The site considered here posed a problem of mixed chemistry. On this ArsR family transcriptional regulator from Roseibium, nonpolar side chains lay among charged and hydroxyl-bearing ones, spread over helices, strands and loops. A binder had to cover the nonpolar surface while supplying partners for any polar groups it removed from water. All reported changes in binding were inferred from computed structures, and none has been checked by experiment.

The target sequence was: MDVSKTTVLFLCRDNALLGPLAEAYFNRQGGGLVRSFSAGVDPVDELDSNVTRLLCARGMSVDGLGPKSFEVFTMAHAPLPDRLIVLDGCFLPELPKPWQGEVPVHNWCVAAGVGYPRSYSAAAEYFRRIRNAVDRVLEPGPRETYPSTRVA

The starting binder, a nanobody (VHH), was: QVQLVESGGGLAKPGGSLRLSCVATGTVTRIAIGGWYRQAPGKDRELVAEIVAGRVISYADSVKGRFTISRDDAKNAVYLQMSDLKSEDTAVYYCNIFAFVRGGGSESIQTYWGQGTRVTVSS

Predicted complex (target, then binder):
């Protein structure tokens, strides 16, 4: 069977913290069934240092992560996202033309507002919320009594 | 292989109610995210409501308190109960799912759109 991967784009304001955490975790949990990227509405130059600490503590790489503009994904040869997930309530006043009419947008709101704290403990809590949201999407639908076992 | 069967649209009066249904057929094993979108004339398609497998629900601000999204996992169905309808709710409503699909002994995750069902609210 020819199976093409679904592409998910995580959006946040600066793509320094929330997006990279979501991108790394989603790709790990997806196990090759999906592909995700992250981008910012107003990206900064460098990853938040807590990204490396949080990912490495769980055996995940930071390779390929970095802040970038959502506009990278509107260019002619860019992968068209099948789905957008907004992490921090950032808002695009108008979707880019390539995405109009075809790309579902979800709002997970894992951090509050624009000035949310970026301490290690705050970032760890945001990452916990991200992991829970990703797991609810990517885990097989558990029966209430048998959530961890799959029948072969 | 997979089809979304949408129903429940039509004409309503202001203050009325409609219930939209979206049933995934074929090789869908479960729906991870179900959602309803709408597109009014001259506007972009917008999210109305979404529901995730863990029952996390989101609504557009314009429909909060009036619309209710739900799902029936046994039927692979997603529903939108629309109450207190207003003329600005007039649009084509589209079901969208992010779903696990099994075929040929392998599993994949795919996105499917319904063909749309028209809702018209007029006095």
């Amino acid at each position: 069977m020819d199976v093409s991967k679904t592409t998910v784009l995580f959006l946040c304001r600066d793509n320094a913290l929330l997006g990279p955490l979501a991108e790394a975790y989603f790709n790990r949990q997806g196990g090759g069934l999906v592909r995700s990227f992250s981008a910012g509405v107003d990206p900064v130059d460098e990853l938040d240092s807590n990204v490396t600490r949080l990912l490495c503590a769980r055996g995940m790489s930071v390779d390929g992560l970095g802040p970038k503009s959502f506009e990278v994904f509107t260019m002619a040869h860019a992968p068209l996202p099948d789905r957008l997930i907004v992490l921090d309530g950032c808002f695009l006043p108008e979707l880019p033309k390539p995405w109009q009419g075809e790309v579902p947008v979800h709002n997970w709101c894992v951090a509050a507002g624009v000035g949310y704290p970026r301490s290690y403990s705050a970032a760890a809590e945001y990452f916990r919320r991200i992991r829970n949201a990703v797991d609810r999407v990517l885990e097989p639908g558990p029966r209430e009594t048998y959530p961890s076992t799959r029948v072969a | 292989q997979v089809q979304l069967v949408e129903s429940g649209g039509g004409l309503a009066k202001p203050g009325g109610s409609l219930r939209l249904s979206c049933v995934a057929t074929g090789t869908v094993t479960r729906i991870a995210i179900g959602g309803w979108y709408r597109q009014a004339p001259g506007k972009d398609r917008e999210l109305v409501a979404e529901i995730v497998a863990g029952r996390v629900i989101s609504y557009a601000d314009s429909v909060k308190g009036r619309f209710t999204i739900s799902r029936d996992d046994a039927k692979n169905a997603v529903y939108l109960q629309m109450s207190d309808l207003k003329s600005e709710d007039t649009a084509v409503y589209y079901c969208n799912i992010f779903a696990f699909v099994r075929g040929g002994g392998s599993e994949s995750i795919q996105t499917y759109w319904g063909q749309g069902t028209r809702v018209t609210v007029s006095s």

Residues were numbered sequentially along each chain, without an antibody numbering scheme. In the starting model, the binder's CDR3 lay against target T6, L33, V34, R83, V137 and L138. CDR1 and CDR2 reached target H106 and the stretch from R136 to G141, while framework residues met the region from Q100 to V105. At each step, a script made one or more substitutions in the best design so far, termed the baseline, and the variant was compared with it.

## Step 1: Positions 52 and 111

V52->L/T111->P came out far behind in the prediction. In the baseline, V52 of CDR2 had rested against target R136, and T111 of CDR3 had formed a hydrogen bond with target R83. The variant could not be placed reliably on the target, so its contacts were unknown. Proline lacks threonine's hydroxyl and restricts the backbone, while leucine needs more room than valine. Either could have been responsible, and neither was kept.

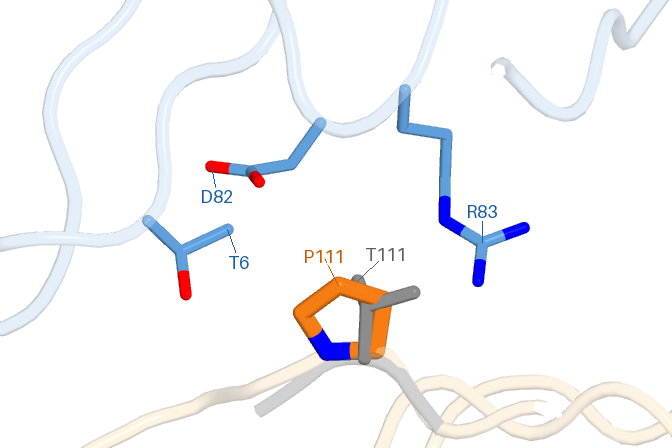
T111->P is shown near target T6, D82 and R83, with the old side chain in gray, the new one in orange and target residues in blue. Each close-up shows one of several predicted models, with close polar atoms joined by dashes; a bond that most other predictions lack is treated as absent in the text.

## Step 2: Position 52

V52->P was predicted to weaken binding. The valine's contact with target R136 had no identifiable counterpart, because the variant's binding mode was uncertain. Valine suits an extended backbone, whereas proline removes a backbone hydrogen-bond donor and may have distorted the beginning of CDR2. The baseline retained V52.

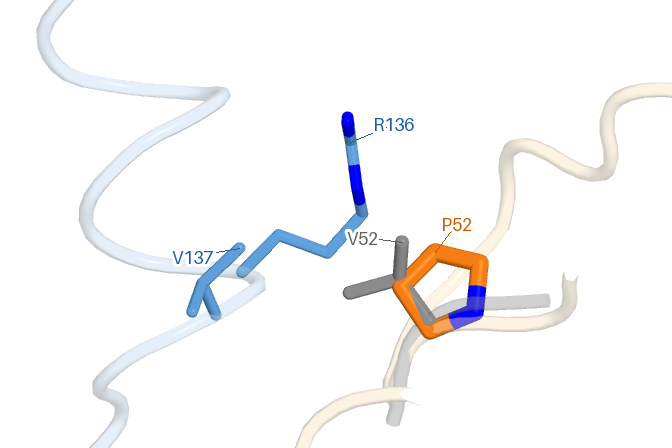
V52->P is shown beside target R136 and V137.

## Step 3: Positions 100 and 111

With F100->Y/T111->N, predicted affinity decreased sharply. Both residues belonged to CDR3, where F100 had lain against target L138 and T111 had bonded to target R83. No dependable complex emerged for the variant. Tyrosine would have brought a hydroxyl to a nonpolar contact, and asparagine, although capable of hydrogen bonding, differs from threonine in reach and shape. Their effects could not be separated, and both were discarded.

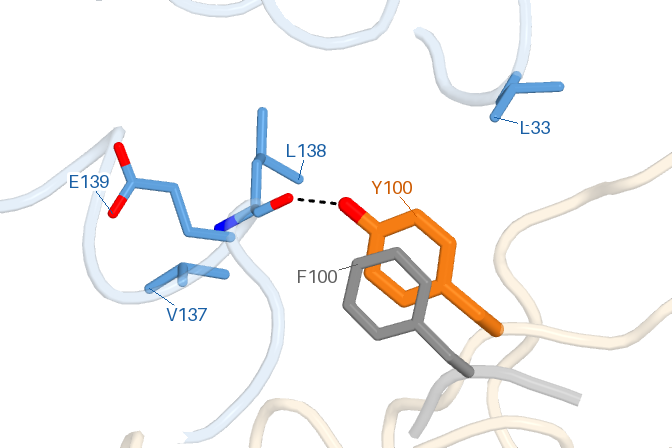
F100->Y is shown with target L33, V137, L138 and E139.

## Step 4: Position 97

I97->Y, in CDR3, was predicted to strengthen binding. Old and new residues alike only grazed target R83. Elsewhere, the binder's F100 gained contact with target L33, while framework R45 ceased to lie closely against target G101. The larger aromatic side chain may have acted indirectly, by adjusting how CDR3 sat, although the contacts did not establish this. Y97 entered the baseline.

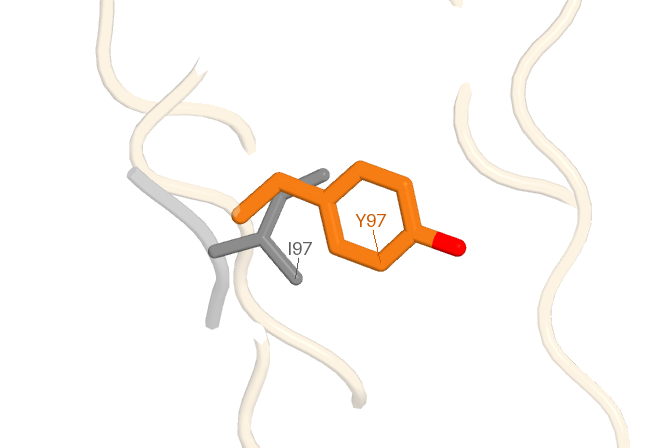
I97->Y is shown alone, with no target residue near enough to be drawn.

## Step 5: Position 30

The R30->E variant was predicted to bind much more weakly. In the current baseline, R30 of CDR1 had formed a hydrogen bond with the backbone of target L138 and leaned against P140. With glutamate, the model no longer settled on a credible arrangement. Arginine can donate hydrogen bonds to backbone carbonyls, which a glutamate side chain ordinarily cannot, and the reversed charge may also have been repelled by nearby target E139. R30 stayed.

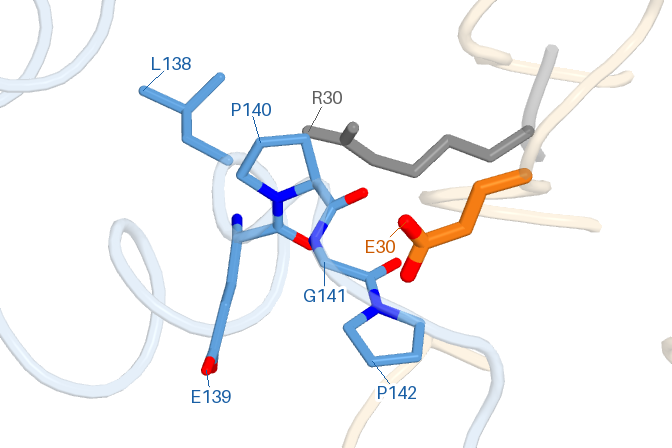
R30->E is shown alongside the target segment from L138 to P142.

## Step 6: Positions 98 and 111

F98->Y/T111->K caused a large decrease in predicted affinity. F98 of CDR3 had nestled against target T6, R83 and V137, with T111 bonding to the same arginine. The variant's position on the target was unresolved. Lysine would have set a positive charge near R83, and the tyrosine hydroxyl might have been buried without a partner, but the paired change allowed no choice between these explanations. The baseline was unchanged.

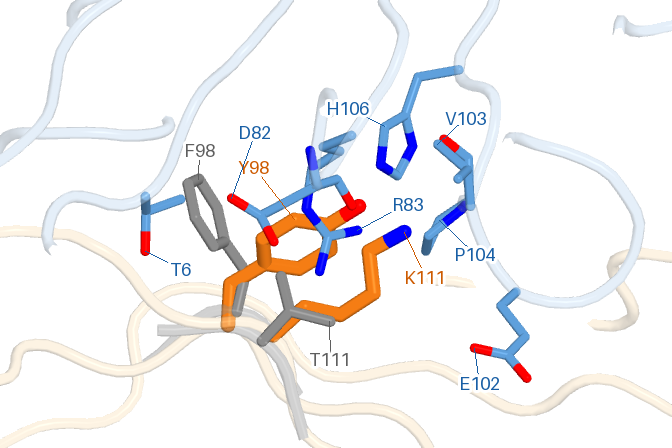
F98->Y/T111->K is shown with the variant superimposed on the earlier design's pose, near target T6, D82, R83, P104 and H106.

## Step 7: Position 55

R55->G came out ahead in the prediction. Neither arginine nor glycine at this CDR2 position made lasting contact with the target, so the contacts left the gain unexplained. Glycine can adopt backbone angles that are costly for other residues and may have eased the CDR2 turn; removal of a positive charge was another possibility. G55 was carried forward.

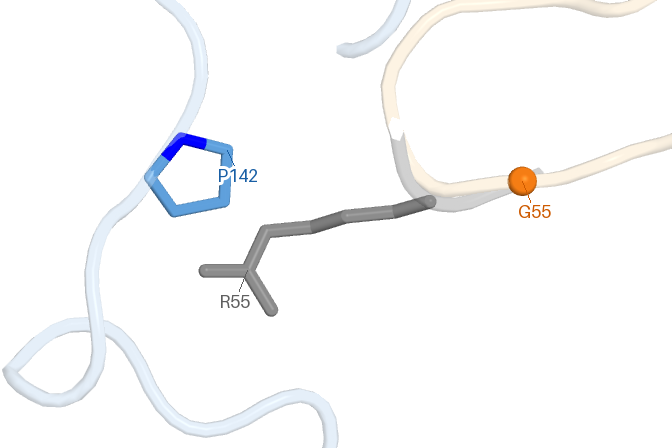
R55->G is shown with target P142.

## Step 8: Position 98

Predicted affinity increased with F98->W. Tryptophan preserved the phenylalanine's contacts with target T6, R83 and V137 and extended to V8 and F26. Nearby, the binder's I109 exchanged its contact with target V34 for one with T6. The larger ring system appeared to fill more of a mostly nonpolar patch that phenylalanine had only partly covered, where target strand and helix residues met. W98 became part of the baseline.

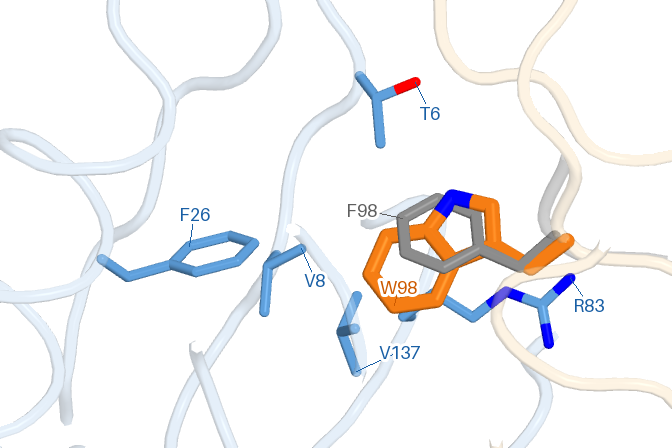
F98->W is shown among target T6, V8, F26, R83 and V137.

## Step 9: Position 110

Q110->E was predicted to weaken binding. In this baseline the CDR3 glutamine only brushed target T6, as did the glutamate that replaced it, so the contacts offered no explanation. Because the two side chains are almost the same size, the new negative charge was a plausible cause, perhaps through the cost of partly shielding it from water. Q110 was retained.

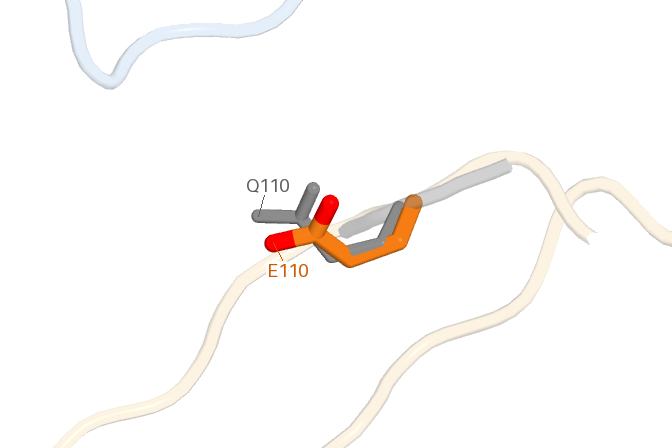
Q110->E is shown with no target residue close enough to appear.

## Step 10: Positions 56 and 109

The V56->T/I109->L variant was predicted to bind more tightly. In CDR2, V56 had rested on target R136, which threonine scarcely reached. In CDR3, leucine kept the isoleucine's side-chain contact with target T6 but lost its backbone hydrogen bond to that residue. Meanwhile, the binder's W98 gained a hydrogen bond to T6, and its R45 lay against target G101 and bonded to the backbone there. Binder I33 lost contact with target V137, and E50 fitted less closely against target H106.

The benefit seemed to arise from a redistribution of contacts across the interface and could not be assigned to either substitution. Both joined the baseline.

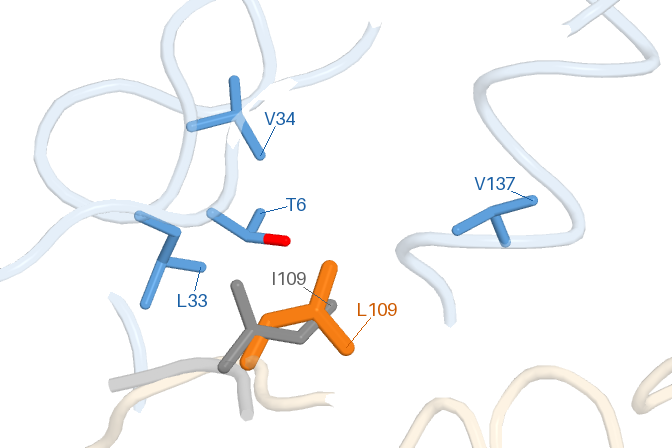
I109->L is shown with target T6, L33, V34 and V137.

## Step 11: Position 98

W98->L came out behind in the prediction. Tryptophan had bonded to target T6 and contacted V8, F26, R83 and V137, whereas leucine reached only R83. A new contact between the binder's F100 and target L33 did not make up the difference. Nonpolar character alone was apparently insufficient, since leucine offered neither the breadth of the indole ring nor its hydrogen-bond donor. W98 remained.

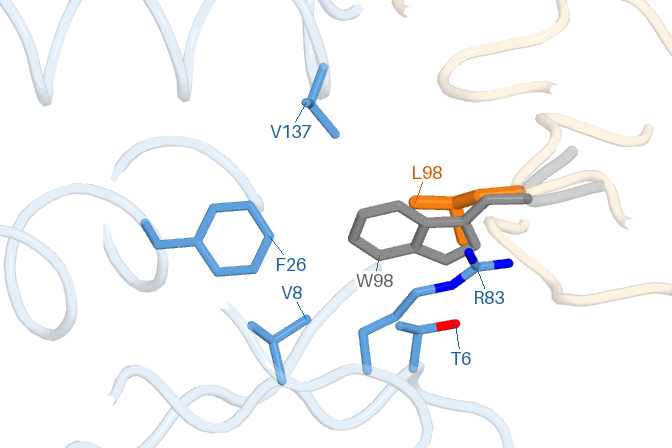
W98->L is shown against target T6, V8, F26, R83 and V137.

## Step 12: Positions 98 and 109

A steep decrease in predicted affinity followed W98->E/L109->H. W98 had spanned the patch around target V8, F26 and V137, and both it and L109 had contacted target T6. The variant yielded no trustworthy binding geometry. Glutamate might in principle have paired with target R83, but it would have put a charge on largely nonpolar surface, while histidine made position 109 more polar as well. Their individual contributions were unknown, and neither was adopted.

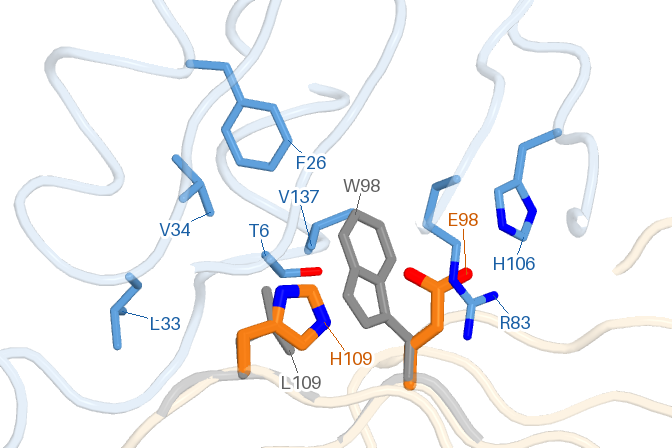
W98->E/L109->H is shown with the variant overlaid on the earlier design's pose, near target T6, F26, L33, V34, R83 and V137.

## Step 13: Position 108

S108->T left predicted affinity essentially unchanged. The CDR3 serine had skimmed target L33, and threonine added only faint contact with V3 and S4. The binder's F100 gained contact with target L33, while R45 drew back from close contact with target G101. An extra methyl group at this edge of the interface apparently buried too little surface to matter, and the baseline kept S108.

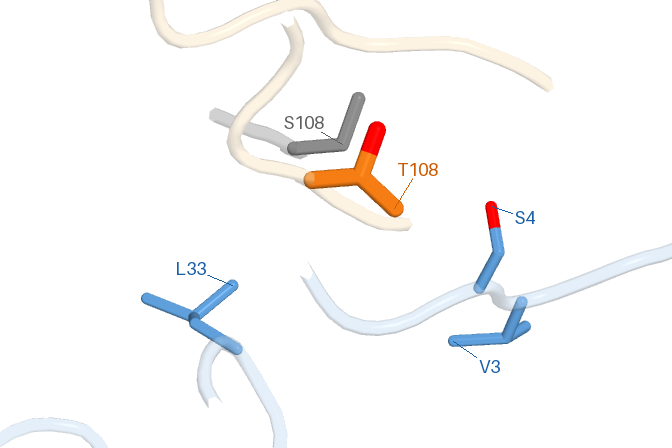
S108->T is shown near target V3, S4 and L33.

## Step 14: Position 111

T111->W was predicted to weaken binding severely. Threonine's hydrogen bond to target R83 could not be traced in the variant, whose placement was uncertain. Tryptophan removed the hydroxyl and probably crowded the space beside the arginine. This substitution isolated position 111, suggesting that the proline, asparagine and lysine tried there could also have contributed to the earlier losses. All four lacked threonine's small hydroxyl-bearing side chain, and T111 was preserved.

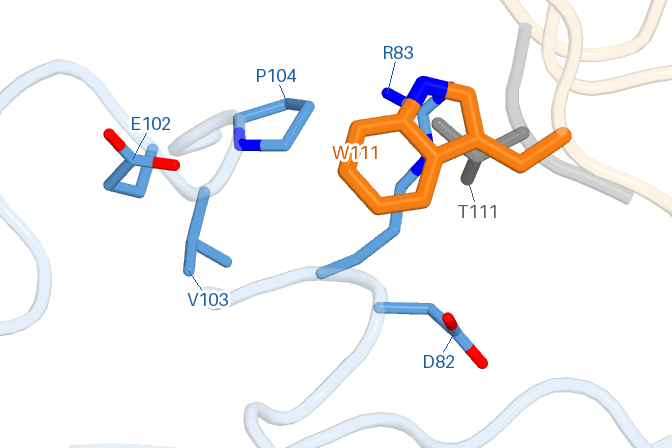
T111->W is shown with target D82, R83, E102, V103 and P104.

## Step 15: Position 32

With A32->V, the prediction was about level with the baseline. Both residues at this CDR1 position contacted target V137, although the binder shifted on the target in the variant. That movement may have accommodated the added bulk without yielding a better fit. A32 was kept.

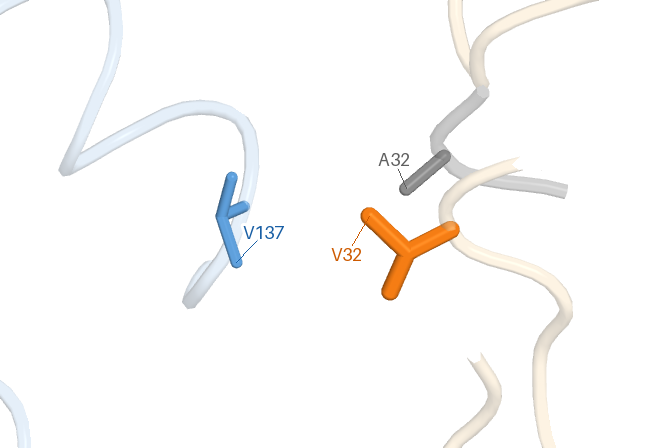
A32->V is shown beside target V137.

## The final design and the requirements of the site

The best design was the baseline established in step 10, carrying R55->G/V56->T/I97->Y/F98->W/I109->L. It came out far ahead of the starting nanobody in the prediction, and its interface was modeled with confidence.

Its sequence was: QVQLVESGGGLAKPGGSLRLSCVATGTVTRIAIGGWYRQAPGKDRELVAEIVAGGTISYADSVKGRFTISRDDAKNAVYLQMSDLKSEDTAVYYCNYWAFVRGGGSESLQTYWGQGTRVTVSS

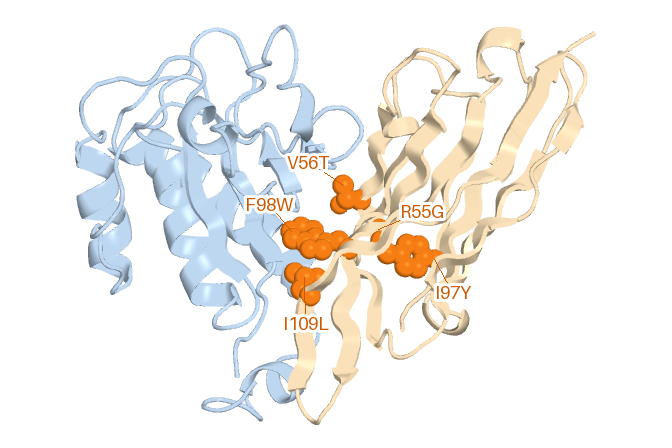
The whole final complex is shown with the target in pale blue, the binder in pale orange and the side chains that differ from the start as orange spheres.

The predictions favored a large aromatic residue at binder position 98, where tryptophan covered target V8, F26, R83 and V137 and bonded to T6. Around it, nonpolar F100, L109 and A32 met target L138, T6 and V137, respectively. Target R83 was held by hydrogen bonds from T111, N96 and the backbone of Y97, and the small hydroxyl-bearing threonine was preferred to every alternative tried at 111. At the CDR1 edge, the long donor side chain of R30 suited the target backbone at L138.

Further support came from binder I33 and E50 at target H106, Y37 and W113 at P104, and R45 at G101, although none of these positions was varied. Tyrosine at 97 and glycine at 55 were favored despite little or no side-chain contact, while modest enlargement at 32 or 108 brought no advantage. The predictions argued against glutamate at 30 or 110, proline at 52, a smaller aliphatic residue at 98 and a bulky one at 111. Overall, they favored broad aromatic coverage of the nonpolar patch, with hydrogen-bonding partners kept in place for the polar groups around it.